Side-chain changes in a minibinder against ferrous iron transport protein A

The binder covers a surface of bacterial ferrous iron transport protein A formed by a proline-containing loop, the strands beside it and an adjoining helical patch. Nonpolar side chains lie among arginines and acidic residues on this surface, which the 83-residue binder meets with its own strands and loops. All structures and effects described here come from structure prediction, and no binding was measured.

Target sequence: MKTLDSLKVGETTKVVSVHGEHTALRRRLLDMGLTPDTEVSITRMAPLGDPIELSLRGYSLTIRKSDASLVEVL

Starting binder sequence: SKVEEILRIKEEVNNKLVSRKEMEEIIEKLKGLGIVTEIPNTVDPDIHEFKVIADNVLFTVLFALDDDGENFYAYVFVDGPVQ

Modelled complex:
């Protein structure tokens, strides 16, 4: 299983699903647009590798690697 | 210049742990140097993100809560000229 936290800056992928069924975190991730078939790119990382900045749906979103680990990608 | 002051702040704080009080002081200092807008992070409330515009330059200032639950790693990015 490949998750969003495994990508490097400059990589683009598509969301397959968001894990953590029934958690508030999963709902927040979906509400911010990390939904199936959404194209997402890693645009920036803080120097220590966490948090990471994503680009999706024409806007930017900064999340922790632990958040990104719930997001399965192609 | 205001940009030079923000760059000095970047050199001083970048990749370092700061307390909540120090984070608040940094934000207030930035407000004196440029237009500061907080970007809400509804996914992760332990991330505090700000856009700062000074002298037609955009910066991103980010504070991320450390695993100690008390202190924040501070990051300042230079995004470049405002269009």
């Amino acid at each position: 299983m490949k998750t969003l936290d495994s990508l490097k800056v400059g990589e683009t992928t598509k969301v397959v699903s968001v894990h953590g069924e029934h958690t508030a975190l999963r709902r927040r991730l979906l509400d911010m647009g990390l939904t199936p078939d959404t194209e997402v790119s890693i645009t920036r990382m803080a120097p220590l590798g966490d948090p990471i900045e994503l680009s999706l749906r024409g806007y930017s979103l900064t999340i922790r690697k632990s958040d990104a680990s719930l997001v399965e990608v192609l | 210049s205001k940009v030079e002051e923000i760059l000095r702040i970047k050199e001083e704080v970048n990749n370092k742990l700061v307390s909540r009080k120090e984070m608040e002081e940094i934000i207030e200092k930035l407000k004196g140097l440029g237009i500061v807008t907080e970007i809400p992070n509804t996914v992760d409330p332990d991330i505090h993100e700000f856009k700062v515009i000074a002298d037609n330059v955009l910066f991103t200032v980010l504070f991320a809560l450390d695993d100690d639950g008390e202190n924040f790693y501070a990051y300042v990015f230079v995004d470049g000229p405002v269009q």

Each design is made from, and compared with, the current lead, which at first is the starting binder.

1. Should the binder carry D79W, its affinity is predicted to fall. Binder Asp79, on strand 5, forms a salt bridge with target Arg44. Tryptophan cannot supply that charge pairing, which may be why the variant has no reliable placement on the target.

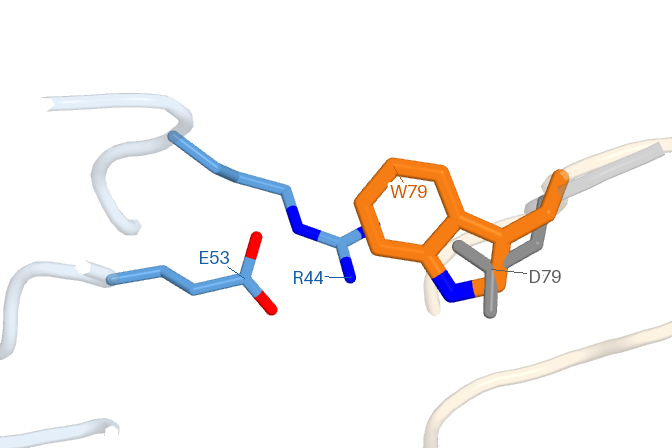
D79W laid onto the earlier design's pose, with the old side chain gray, the new one orange and target Arg44 and Glu53 blue. Only one of the repeated predictions is pictured each time, with dashes for its possible hydrogen bonds; the text follows the consensus of the predictions, so the two can differ.

2. The Y75L variant's predicted binding underperforms that of the current lead. Binder Tyr75, on strand 5, rests against Ala46 and Pro47 of the target loop. Leucine probably covers this loop less well than a broad ring, although the variant's pose is uncertain.

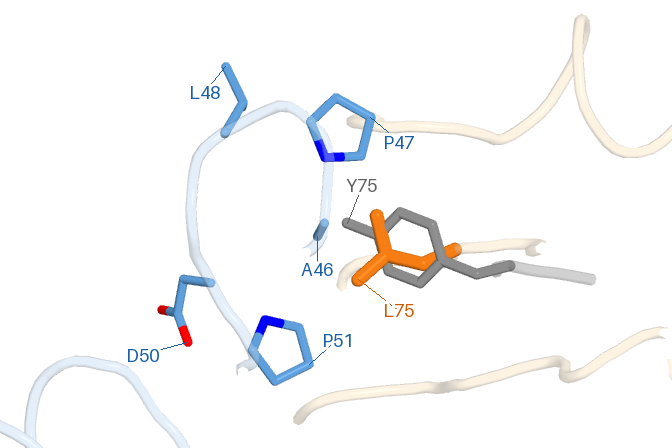
Y75L with target Ala46, Pro47, Leu48, Asp50 and Pro51.

3. With L65D, the binder ranks alongside the current lead in predicted binding. Both residues at this strand 4 position hydrogen-bond to target Arg64 through their backbone, which may explain the tolerance. The change is not kept.

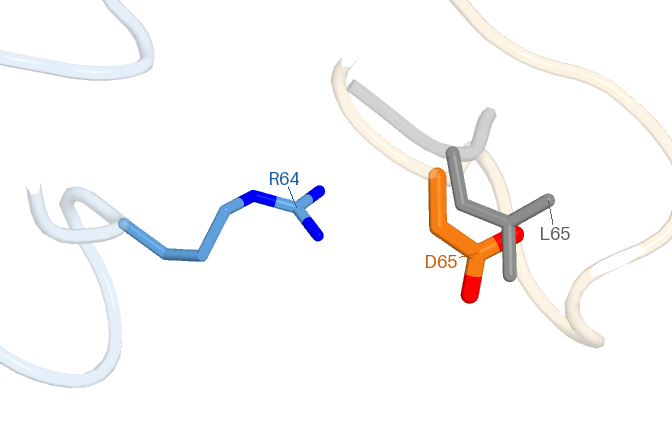
L65D with target Arg64.

4. Applied to this binder, N15A is predicted to benefit binding. On strand 1, Asn15 lies against target Pro47, whereas alanine meets target Leu48, as binder Tyr75 now also does. A smaller side chain may let the target loop settle closer. This design becomes the current lead.

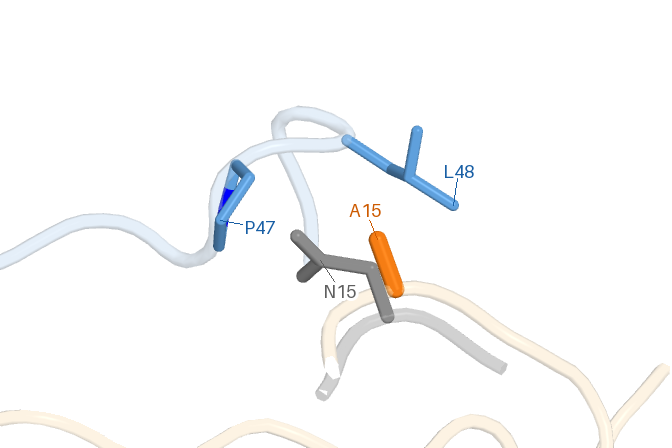
N15A with target Pro47 and Leu48.

5. E49Y greatly weakens modelled binding. Binder Glu49, on strand 3, hydrogen-bonds to target Thr62 while lying near the like-charged target Glu53. Tyrosine removes that repulsion but yields no dependable pose, suggesting that glutamate's hydrogen bond or fit matters more.

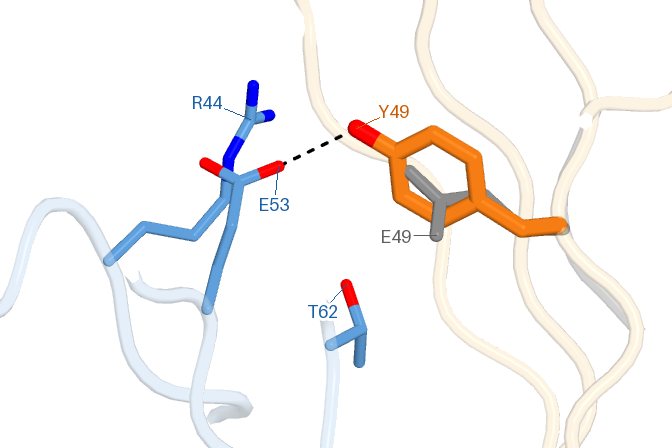
E49Y with target Arg44, Glu53 and Thr62.

6. In the N41E variant, the computed interaction is much weaker. Asn41, in a binder loop, hydrogen-bonds to the backbone of target Thr62. Glutamate is longer and lacks the amide's hydrogen-bond donor, so it probably cannot keep this bond. The variant cannot be placed with confidence.

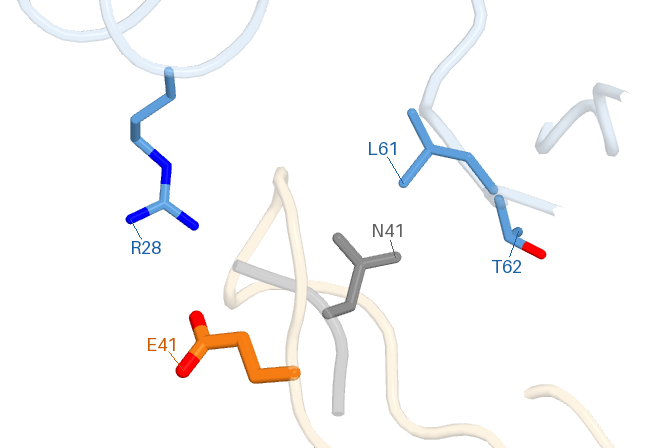
N41E with target Arg28, Leu61 and Thr62.

7. Should the binder carry E49L+Y75M, its affinity is expected to fall sharply. In the current lead, Glu49 bonds to target Thr62, while Tyr75 covers target Ala46, Pro47 and Leu48 and bonds to the backbone of target Asp50. Both replacements discard hydrogen-bonding groups. No reliable pose emerges, and the loss cannot be apportioned between them.

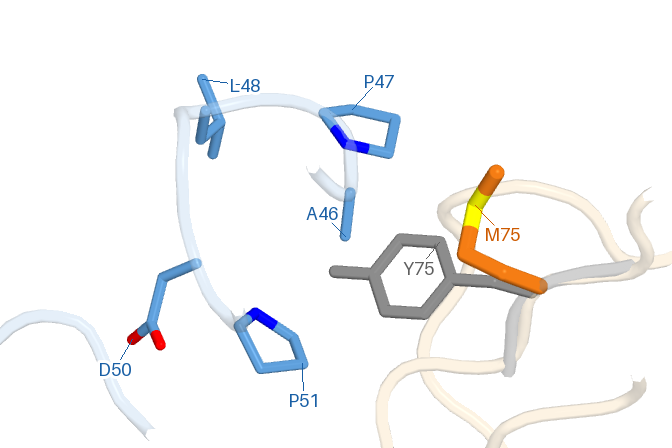
Y75M with target Ala46, Pro47, Leu48, Asp50 and Pro51.

8. The E49W variant's predicted binding falls far short of the current lead's, and its placement is unresolved. As with tyrosine, a bulky ring seems a poor substitute for the carboxylate that bonds to target Thr62.

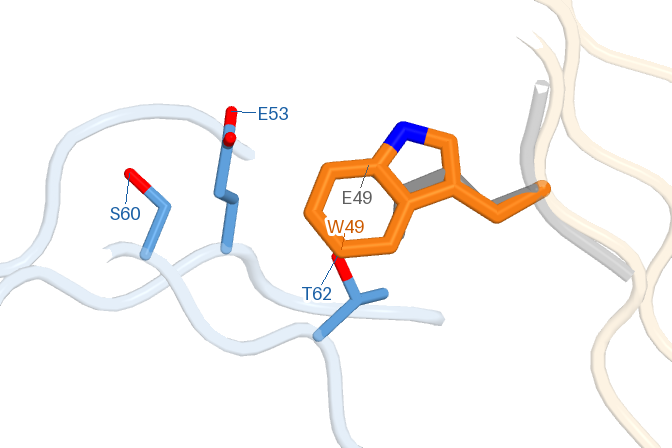
E49W with target Glu53, Ser60 and Thr62.

9. With A64M, the binder ranks above the current lead in predicted binding. On strand 4, Ala64 touches only target Pro51, but methionine also reaches target Asp50 and Arg64, plausibly filling unused space. Binder Tyr75 trades target Leu48 for Pro51, and binder Ile47 loses contact with target Arg64. The change is carried forward.

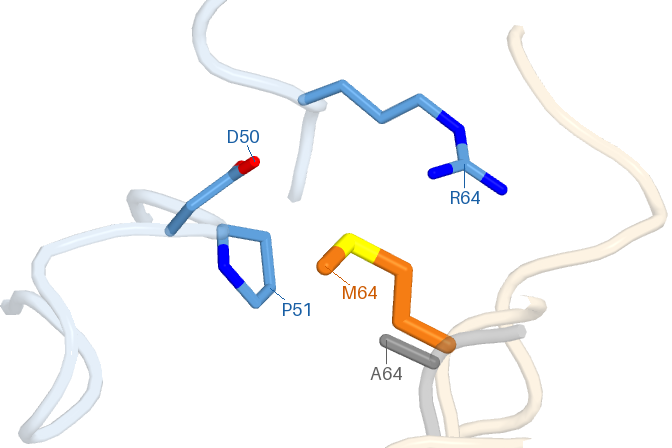
A64M with target Asp50, Pro51 and Arg64.

10. Applied together, N14Q+D44S is predicted to benefit binding. Binder loop residue 14 only grazes target Pro47 before and after. Binder Asp44, also in a loop, pairs with target Arg64 but sits near the like-charged target Asp67. Serine instead hydrogen-bonds to that aspartate and to the Arg64 backbone, and lies against target Ile63 and Arg64. Binder Asp46 now bridges to target Arg64, while binder Val43 and Ile47 gain contacts with target Arg28 and Pro51, respectively. Exchanging repulsion for a hydrogen bond is a plausible cause, but neither change is tested alone. Both are kept.

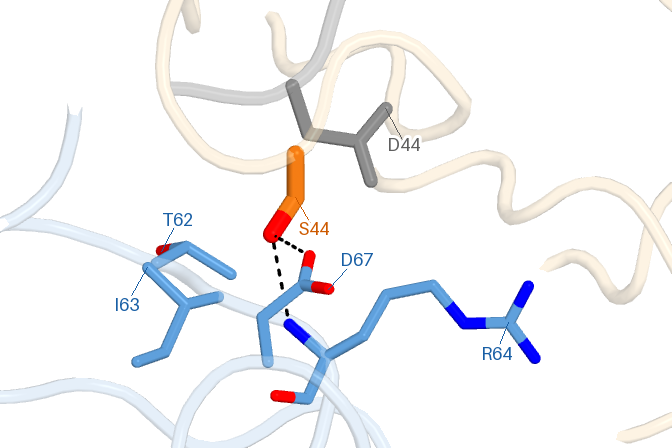
D44S with target Thr62, Ile63, Arg64 and Asp67.

11. Y73L weakens modelled binding. Either side chain at this strand 5 position touches target Leu48, so the local contacts do not explain the decline. Elsewhere, binder Asp46 loses its salt bridge to target Arg64.

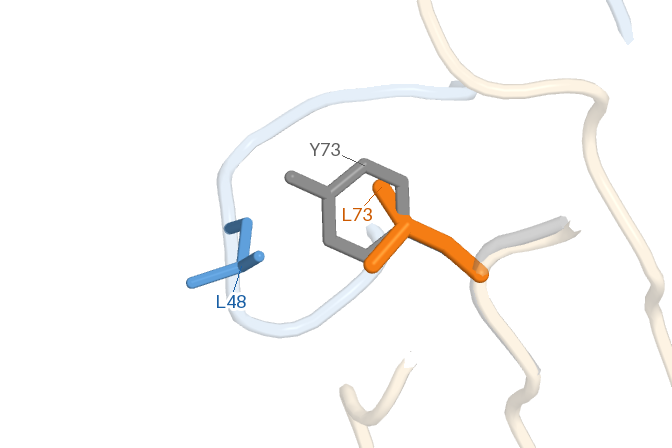
Y73L with target Leu48.

12. In the M64E variant, the computed interaction is greatly weakened. Glutamate retains methionine's contacts and adds a salt bridge to target Arg64, but it places negative charge beside target Asp50, and binder Asp67 loses its own bridge to that arginine. Repulsion and the cost of burying a charge probably outweigh the new pairing.

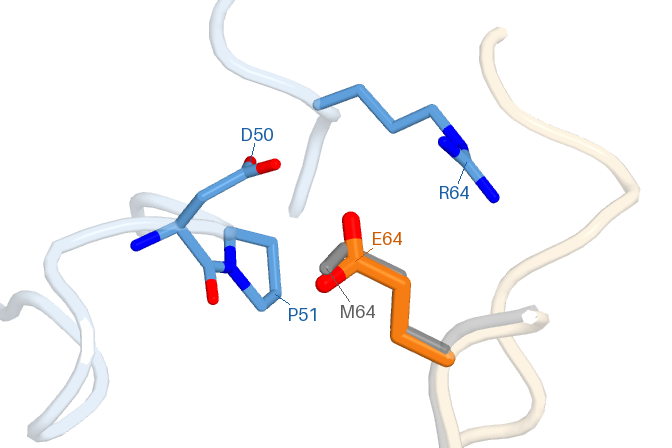
M64E with target Asp50, Pro51 and Arg64.

13. Should the binder carry N41T, its predicted affinity drops steeply. Threonine makes no persistent target contact, forfeiting the bond to the target Thr62 backbone. Binder Ser44 also parts from target Ile63, and binder Asp67 loses its bridge to target Arg64. Together with N41E, this suggests that asparagine's reach and amide group suit the site.

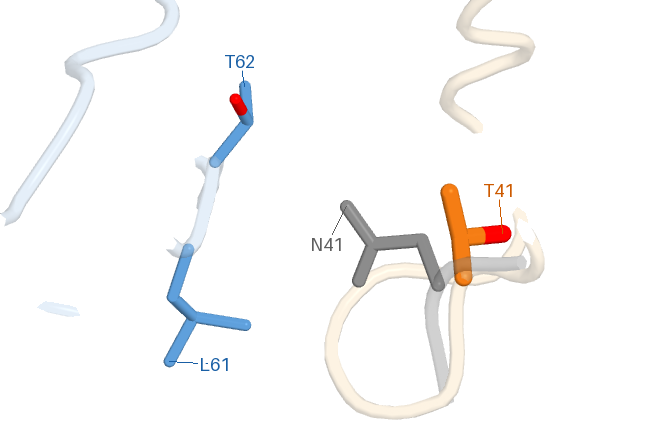
N41T with target Leu61 and Thr62.

14. The S44Y+D79R variant's predicted binding underperforms the current lead's by a wide margin. Tyrosine may crowd the site where binder Ser44 bonds to target Arg64 and Asp67, and arginine at 79 would confront target Arg44 with like charge in place of a salt bridge. The pose is uncertain, and neither effect is isolated.

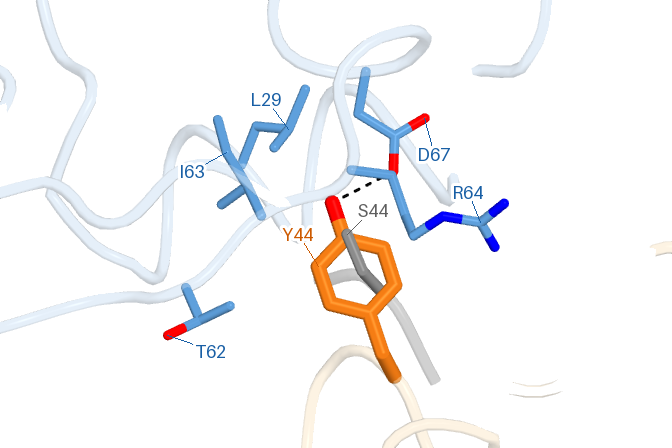
S44Y with target Leu29, Thr62, Ile63, Arg64 and Asp67.

15. With A15V, the binder ranks below the current lead in predicted binding. Valine loses alanine's contact with target Leu48 without finding another, and binder Phe77 separates from target Pro47. Since asparagine also trails alanine, space here appears limited.

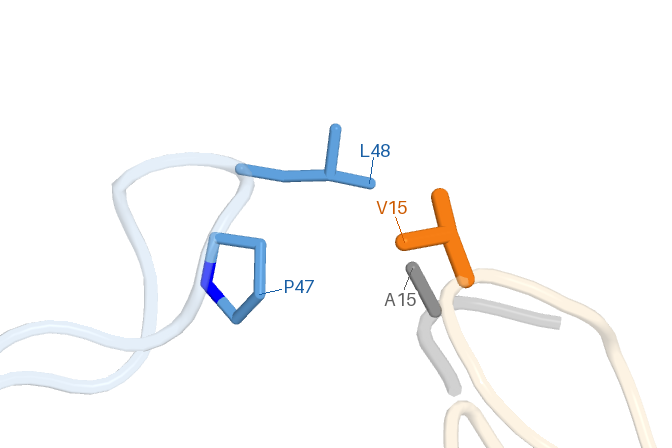
A15V with target Pro47 and Leu48.

16. Applied to this binder, F77I is predicted to be highly detrimental to binding. On strand 5, Phe77 spans target Arg44, Ala46 and Pro47, whereas isoleucine reaches only the arginine. Binder Thr60 gains packing against that arginine, and binder Asp46 loses its bridge to target Arg64. The ring's breadth is probably needed to reach the target loop.

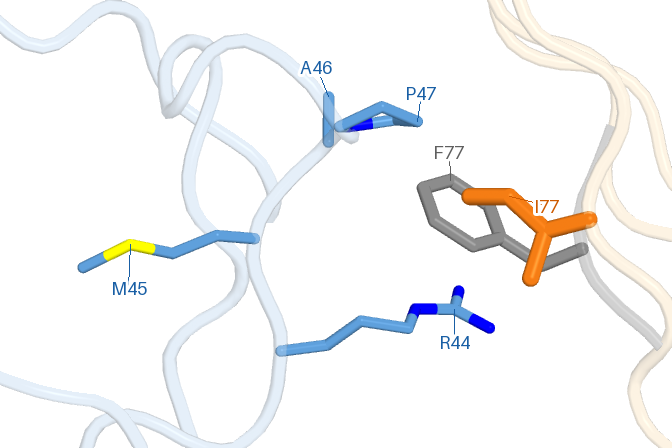
F77I with target Arg44, Met45, Ala46 and Pro47.

17. T42F strengthens modelled binding. This binder loop residue keeps its backbone hydrogen bond to target Arg28, and the new ring lies against Met32 on the target helix. Binder Tyr75 regains target Pro51, while binder Val43 and Ser44 lose packing against target Arg28 and Ile63, respectively. The added nonpolar contact likely outweighs those losses, and the change is kept.

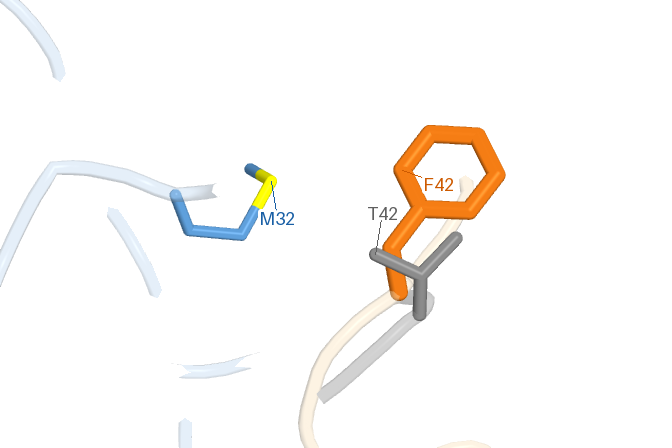
T42F with target Met32.

The best design overall is design 17, carrying N14Q+N15A+T42F+D44S+A64M. Its predicted binding ranks far above that of the starting binder, and its interface is modelled with confidence.

Final binder sequence: SKVEEILRIKEEVQAKLVSRKEMEEIIEKLKGLGIVTEIPNFVSPDIHEFKVIADNVLFTVLFMLDDDGENFYAYVFVDGPVQ

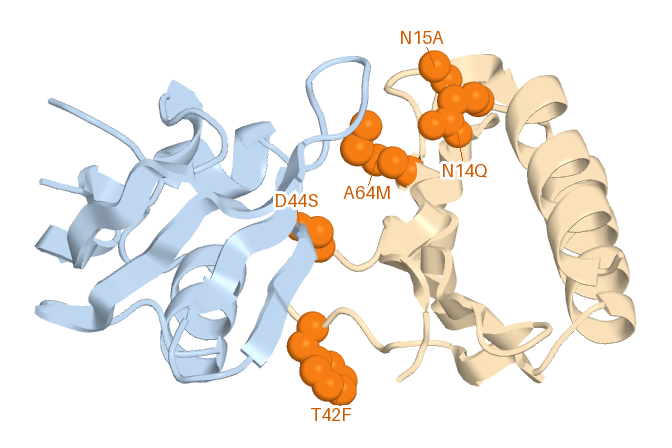
The final complex, with the target pale blue, the binder pale orange and side chains that differ from the start as orange spheres.

Against the target's proline-containing loop, the predictions favor aromatic rings at binder positions 73, 75 and 77, a small alanine at 15 and a long, uncharged methionine at 64. At the target helix they favor nonpolar cover, with binder Phe42 joining Val43 against target Met32. The preferred polar partners are binder Asn41 and Glu49 for target Thr62, binder Asp79 for target Arg44 and, tested only alongside Gln14, binder Ser44 for target Arg64 and Asp67. Binder position 65 bonds through its backbone and tolerates aspartate. The predictions disfavor replacing the strand 5 rings with aliphatic side chains, enlarging residue 15, giving up the polar partners at 41, 49 or 79, and placing an acid at 64 beside target Asp50.